Target, an extradiol dioxygenase from Rhodobacterales (possibly a single domain): MKATAEVKQALHAVALVVPDYDAAIAFYCGQLGWHLAEDIDQGHKRWVRILPPGATQGSLILAQASGPEQSAAIGNQFGGRVGLFLTTDDFARDHARMLAQGVHFEEAPRSEPYGTVAVWQDPFGNRWDLLEFTSA

Starting minibinder, 68 residues: GSSSLSEDEKEELKVLLAIMERYAKNHERWVKELKEEGGSDEEIKAYIAAAKKMMEAFMAIYEKRAAQ

The predicted pose of the binder on its target:
């Protein structure tokens, strides 16, 4: 089999608008065990990038809200929809770990054609799926 | 704070307070729901500990910003 063309792109990060860099680090890194990949003071702002445990791609850039427009986006940058999708290789393990850390899940886990899923919230109101894709 | 905050800084403090209030109200509701659904004492303690930690972080942020 021959690949017609090789394209090398990746989604490096998504910006998440938060009320404060350190509040977001405390939750994602301190409670969820995410890695603080970069935290660089650039004067008027910080470059803060965090990664899920074991991830090499799909990071978040924490964007501390500045001004009324950005502040209004906290918890609302996805229009109230589930806008973020955290995949796991072991749903039961990670769901139990997140519950033990006091993470709010909106629902009991459910089976969908694509996998096992449950919606959870961070403290800022952002809605996430925790998702384990089917192996089929 | 005691000094003149810009209009943007005042709006940011209002948003931070609203987020703190929303979190506290949501957390109280979540604890009630967990108890009603038969959540274990350990799960309930985890929720309470998480809220305490996050509210301390919010308060520290609020105090820092209000003191500029």
């Amino acid at each position: 089999m021959k690949a017609t063309a090789e394209v090398k792109q990746a989604l490096h990060a998504v910006a998440l608008v938060v009320p404060d860099y350190d509040a977001a680090i405390a939750f994602y890194c301190g409670q969820l065990g995410w890695h603080l990949a970069e935290d660089i003071d650039q004067g008027h702002k910080r470059w803060v990038r965090i990664l899920p445990p074991g991830a090499t791609q799909g990071s978040l850039i924490l964007a501390q809200a500045s001004g009324p427009e950005q502040s209004a986006a906290i918890g609302n940058q996805f229009g109230g929809r589930v806008g973020l999708f955290l995949t796991t290789d072991d749903f039961a393990r990670d769901h139990a770990r997140m519950l033990a850390q006091g993470v709010h899940f909106e629902e009991a886990p459910r089976s969908e054609p694509y996998g096992t899923v449950a919606v959870w919230q961070d403290p800022f109101g952002n809605r996430w799926d925790l998702l384990e894709f089917t192996s089929a | 704070g005691s000094s003149s905050l810009s209009e943007d800084e005042k709006e940011e403090l209002k948003v931070l307070l609203a987020i703190m209030e929303r979190y506290a109200k949501n957390h109280e509701r979540w604890v009630k729901e967990l108890k009603e659904e038969g959540g274990s004492d350990e799960e309930i303690k985890a929720y309470i500990a998480a809220a305490k930690k996050m509210m301390e972080a919010f308060m520290a942020i609020y105090e820092k910003r209000a003191a500029q």

The site centered on target F27, P123 and F124, flanked by target P19, D20 and A23 on one side and target A100 to H104 on the other. Two binder helices covered it, the first contributing residues including I19, Y23 and W30, and the second Y47, M54, F58, I61 and R65. All structures and binding outcomes described here were computed, not measured. Each variant was compared with the parent sequence, the best design at that point. Residues belong to the binder unless marked as the target's.

The first variant was A50→G + K53→R, in the second helix. A50 had rested against target G102, and K53 had no stable partner. The pair appeared to leave predicted affinity much higher. The G50 backbone hydrogen-bonded to target Q31 and R53 to target Q101, while L16 gained contact with target P19. Removing a methyl group may have allowed a closer approach, and arginine offers longer reach, but the two effects were not separated. This variant became the parent sequence.

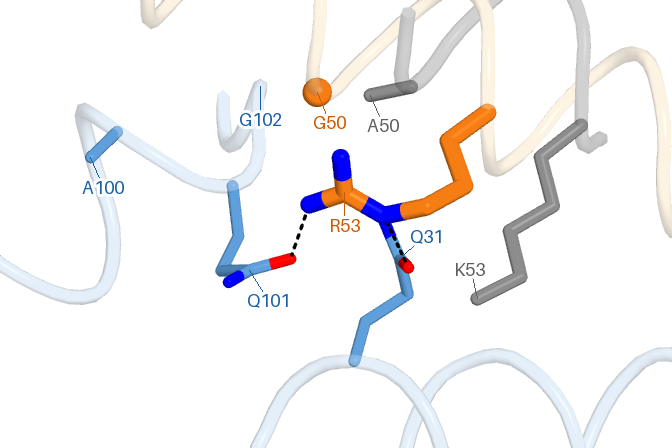
A50→G + K53→R near target Q31, Q101 and G102, with old side chains gray, new ones orange and target residues blue. Only one of the repeated predictions is pictured each time, with dashes for its possible hydrogen bonds; the description keeps to bonds found in a majority of the models.

In W30→A + A57→V, the original tryptophan had packed against and hydrogen-bonded to target H104, and A57 had grazed target A26. With both mutations, the complex was predicted to be about as stable as before, and neither was kept. A30 scarcely reached target H104, whereas V57 packed against target A23 and A26, so a gain on one helix may have offset a loss on the other.

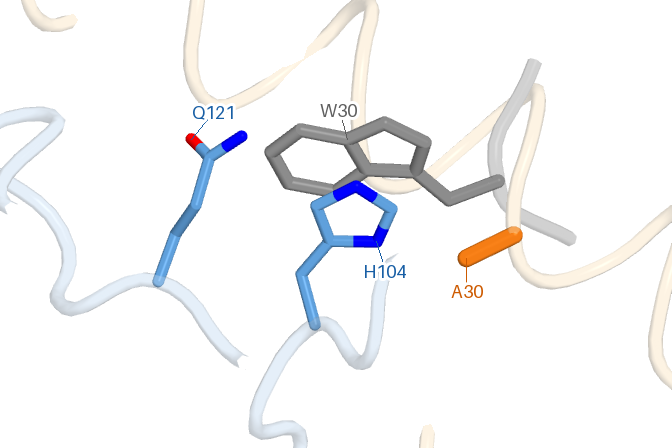
W30→A beside target H104 and Q121.

L16→V + F58→M changed the leucine lying on target P19 and the phenylalanine seated against target A23, P123 and F124. Put simply, predicted binding was far worse. Both replacements made only marginal contact, suggesting that the shorter valine and flexible methionine filled this nonpolar surface poorly.

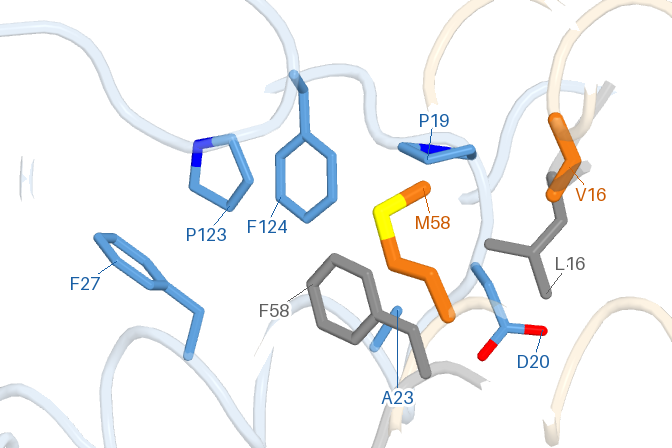
L16→V + F58→M near target P19, A23, P123 and F124.

F58→H + I61→A altered the same phenylalanine along with the isoleucine one turn away, which had contacted target D22 and A23. The computed verdict was a severely impaired binder. No reliable pose emerged, so contacts could not explain the result. A polar imidazole may suit the nonpolar patch badly, but this variant alone could not assign the loss to either mutation.

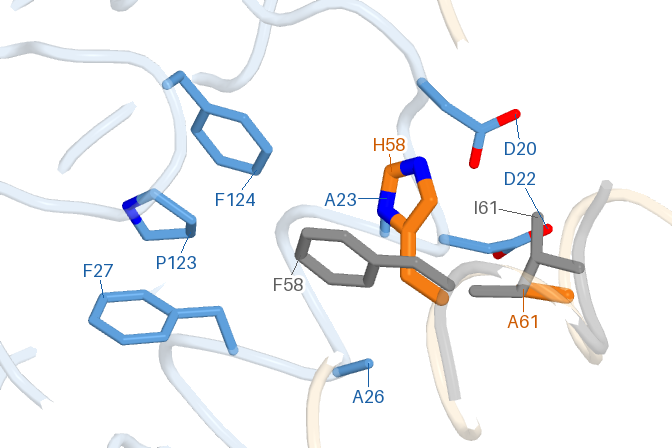
F58→H + I61→A laid onto the parent pose, near target D22, A23, P123 and F124.

In L34→Y + F58→Y, one tyrosine replaced a leucine that had brushed target L99, and the other added a hydroxyl to the ring lying on target A23, P123 and F124. Predicted affinity appeared much lower. Y34 found no lasting partner. Y58 hydrogen-bonded to the target P123 backbone but left target A23, so accommodating the hydroxyl may have displaced the ring. The bond from W30 to target H104 also disappeared.

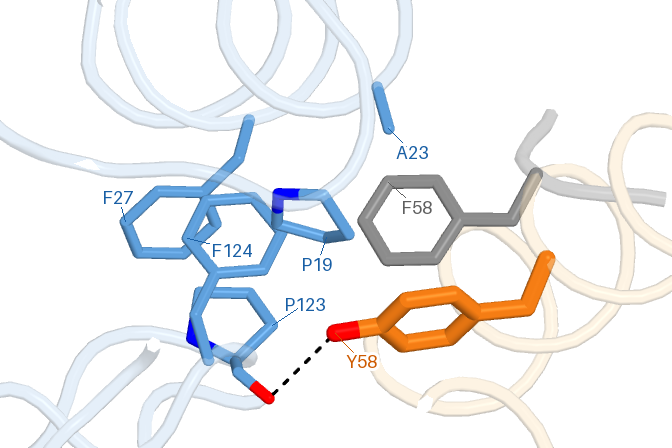
F58→Y among target A23, F27, P123 and F124.

W30→A alone removed the indole that had lain against target H104. Given this mutation, the complex was expected to be less stable. Alanine lost the hydrogen bond and nearly all of the packing. The comparison supported the inference that V57 had compensated in the earlier double variant.

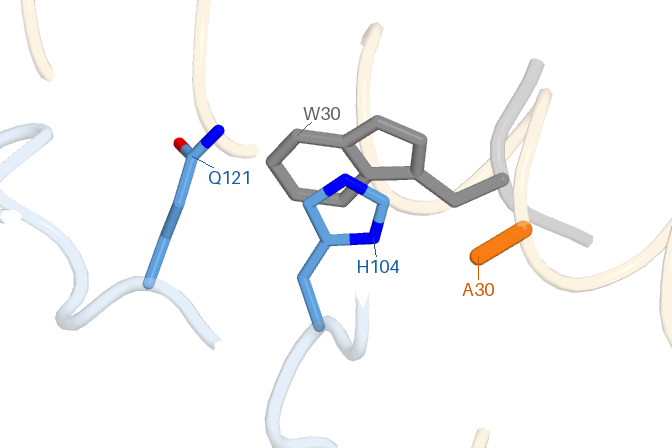
The single mutation W30→A near target H104 and Q121.

N26→I changed a first-helix residue with no persistent target contact. In short, the variant was predicted to bind worse. I26 packed against target H104, while Y23 lost its hydrogen bond to the target G102 backbone. That bond had also vanished in the neutral W30→A + A57→V variant, so the contacts offered no clear explanation.

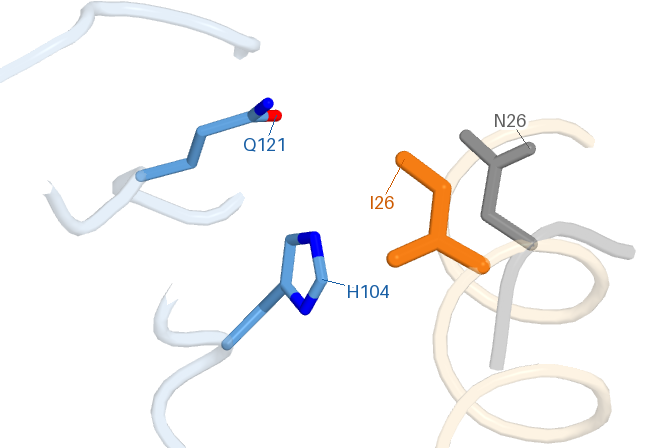
N26→I near target H104 and Q121.

L16→R + F58→L again replaced the residues covering target P19 and target A23, P123 and F124, respectively. The prediction classed it as a greatly impaired binder. R16 formed a salt bridge with target D20, but L58 did not pack against target F124, and G50 lost its bond to target Q31. The new charge pairing apparently could not make up for these losses.

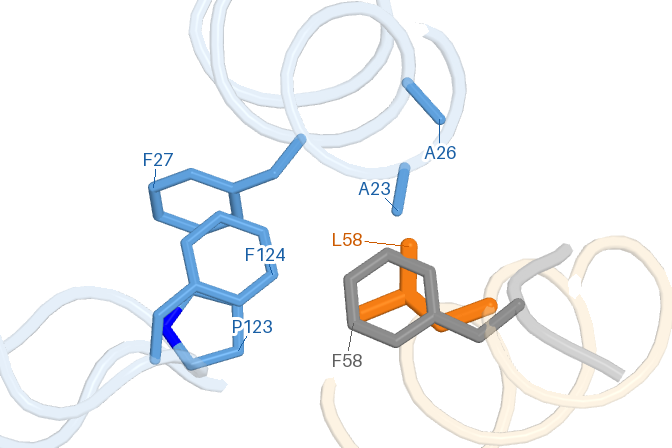
F58→L near target A23, F27, P123 and F124.

H27→N replaced a first-helix histidine that had no regular partner on the target. It seemed to leave predicted affinity where it was, and was not retained. N27 likewise stayed clear of the target, consistent with a position contributing little directly.

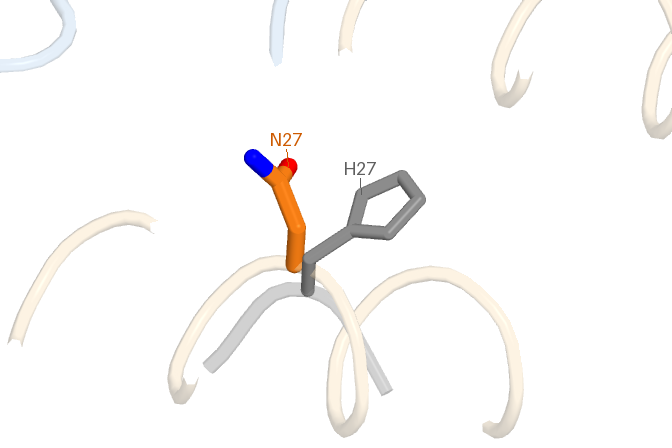
H27→N, with no target residue close enough to be drawn.

I61→P removed the second-helix side chain touching target D22 and A23. Once the binder acquired it, the modelled complex was far less stable. P61 kept only the contact with target D22. Proline lacks the amide hydrogen needed for helical hydrogen bonding and probably disturbed the segment carrying F58 and R65.

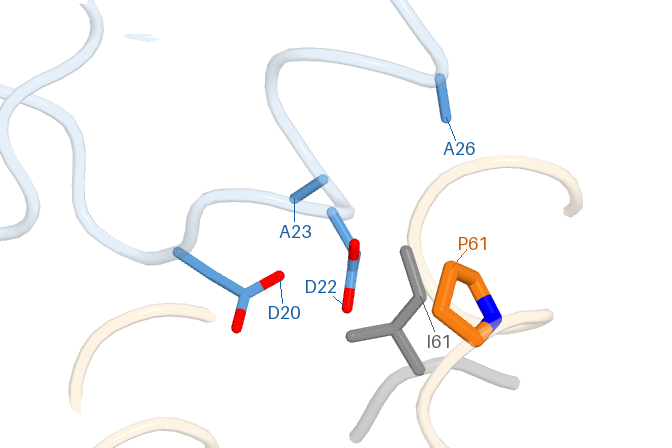
I61→P beside target D20, D22 and A23.

E12→K + W30→Y changed a glutamate that had skimmed target Q64 and A65, and the tryptophan on target H104. The upshot was about the same predicted binding, and the parent sequence stood. K12 packed against target Q64 and hydrogen-bonded to the target A65 backbone. Y30 still lay on target H104, without the hydrogen bond. Either another aromatic ring sufficed or the new peripheral contacts compensated.

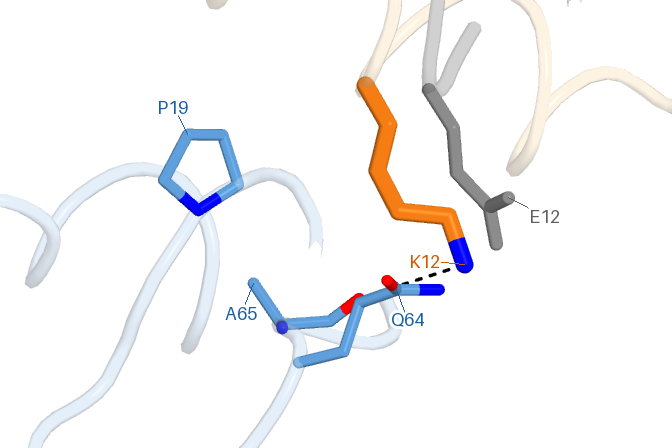
E12→K near target P19, Q64 and A65.

W30→N + F58→W exchanged the aromatic residues facing target H104 and target A23, P123 and F124. The predicted verdict was a much weaker binder. N30 preserved both kinds of contact with target H104. W58 bonded to the target P123 backbone and packed against target P19 and F124, but left target A23. The indole may have been too large for this seat, although a cost from N30 could not be excluded.

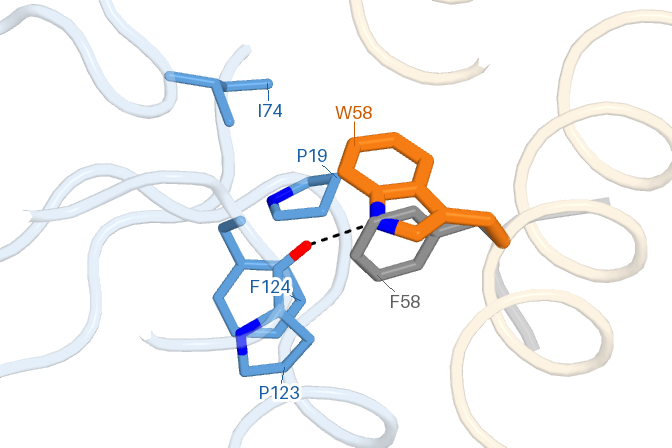
F58→W near target P19, I74, P123 and F124, with the old binder laid onto the new pose.

R65→Y replaced the arginine near the end of the second helix that had formed a salt bridge with target D20. This appeared to leave computed affinity far lower. Y65 made no sustained contact, and a new salt bridge between K64 and target D22 did not rescue the variant. Depriving target D20 of a polar partner was a likely cause.

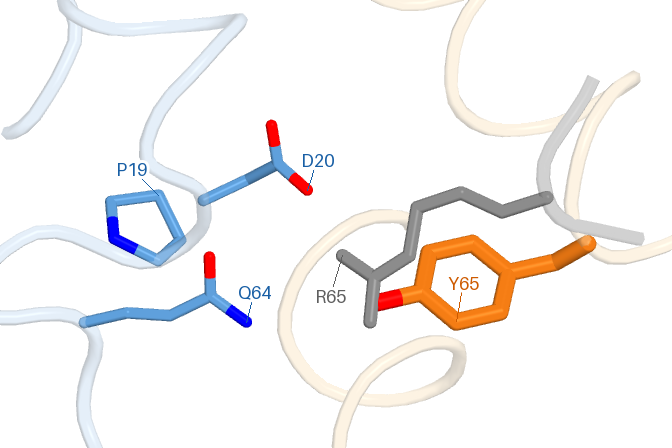
R65→Y near target P19, D20 and Q64.

R65→H changed the same partner of target D20. With histidine in place, the complex was predicted to be about as stable as before, and arginine was kept. H65 hydrogen-bonded to target D20, suggesting that a polar link could serve here without a full salt bridge.

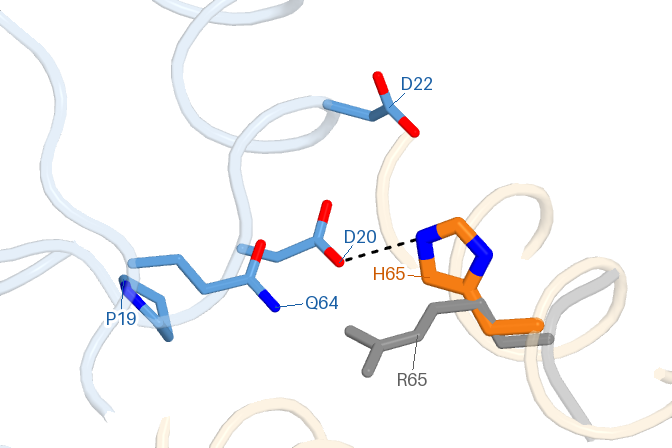
R65→H near target P19, D20 and D22.

I61→A alone shortened the side chain on target D22 and A23. The result was better predicted binding, and this variant became the parent sequence. A61 touched target D20, while M54 gained packing against target A23 and a backbone hydrogen bond to target Q31. A small residue that, unlike proline, favors a helix may have let the binder settle closer. The result also implicated H58 in the earlier loss with F58→H + I61→A.

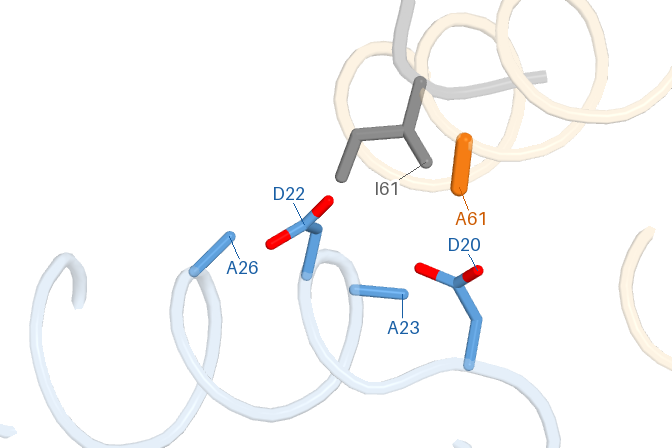
I61→A beside target D20, D22 and A23.

A46→V enlarged a second-helix residue resting on target A100. The computed verdict was an equivalent binder, and the mutation was not adopted. V46 touched the same residue, so its added bulk apparently contributed little. Elsewhere, E12 lost a hydrogen bond to the target G67 backbone.

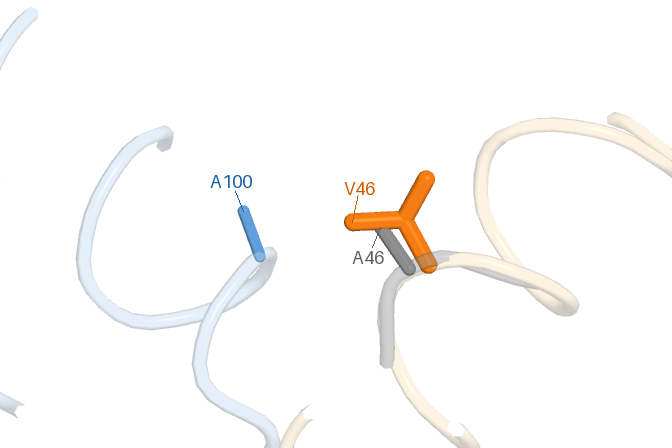
A46→V beside target A100.

The best design carried A50→G + K53→R + I61→A, had a confidently modelled interface and was predicted to bind far better than the starting minibinder.

Final sequence: GSSSLSEDEKEELKVLLAIMERYAKNHERWVKELKEEGGSDEEIKAYIAGAKRMMEAFMAAYEKRAAQ

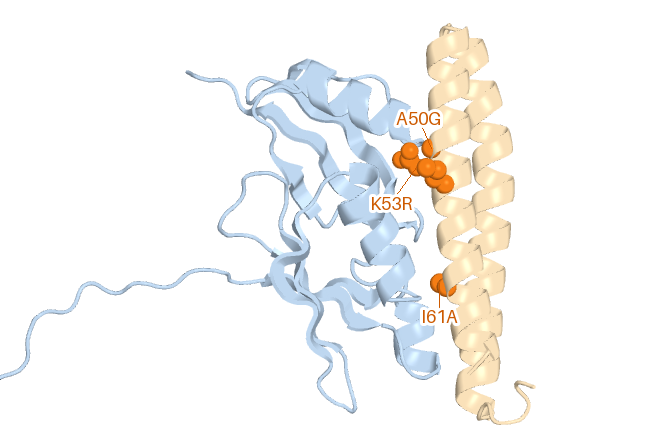
The final complex, with the target pale blue, the binder pale orange and side chains that differ from the start as orange spheres.

Overall, the predictions favored a nonpolar core bordered by polar links. L16 and I19 covered target P19, and Y23, M54 and F58 gathered around target P123. Phenylalanine appeared preferable at 58, where it spanned target A23, P123 and F124. Every variant replacing it fared far worse, although each carried a second mutation. Position 30 favored a side chain that reached target H104, such as tryptophan, and position 65 a polar partner for target D20, either arginine or histidine. G50 and R53, bonded to target Q31 and Q101, were favored as a pair, as was a small, helix-compatible alanine at 61. The predictions disfavored proline at 61, tyrosine at 65, isoleucine at 26 and an uncompensated alanine at 30, and added contacts did not by themselves improve modelled binding.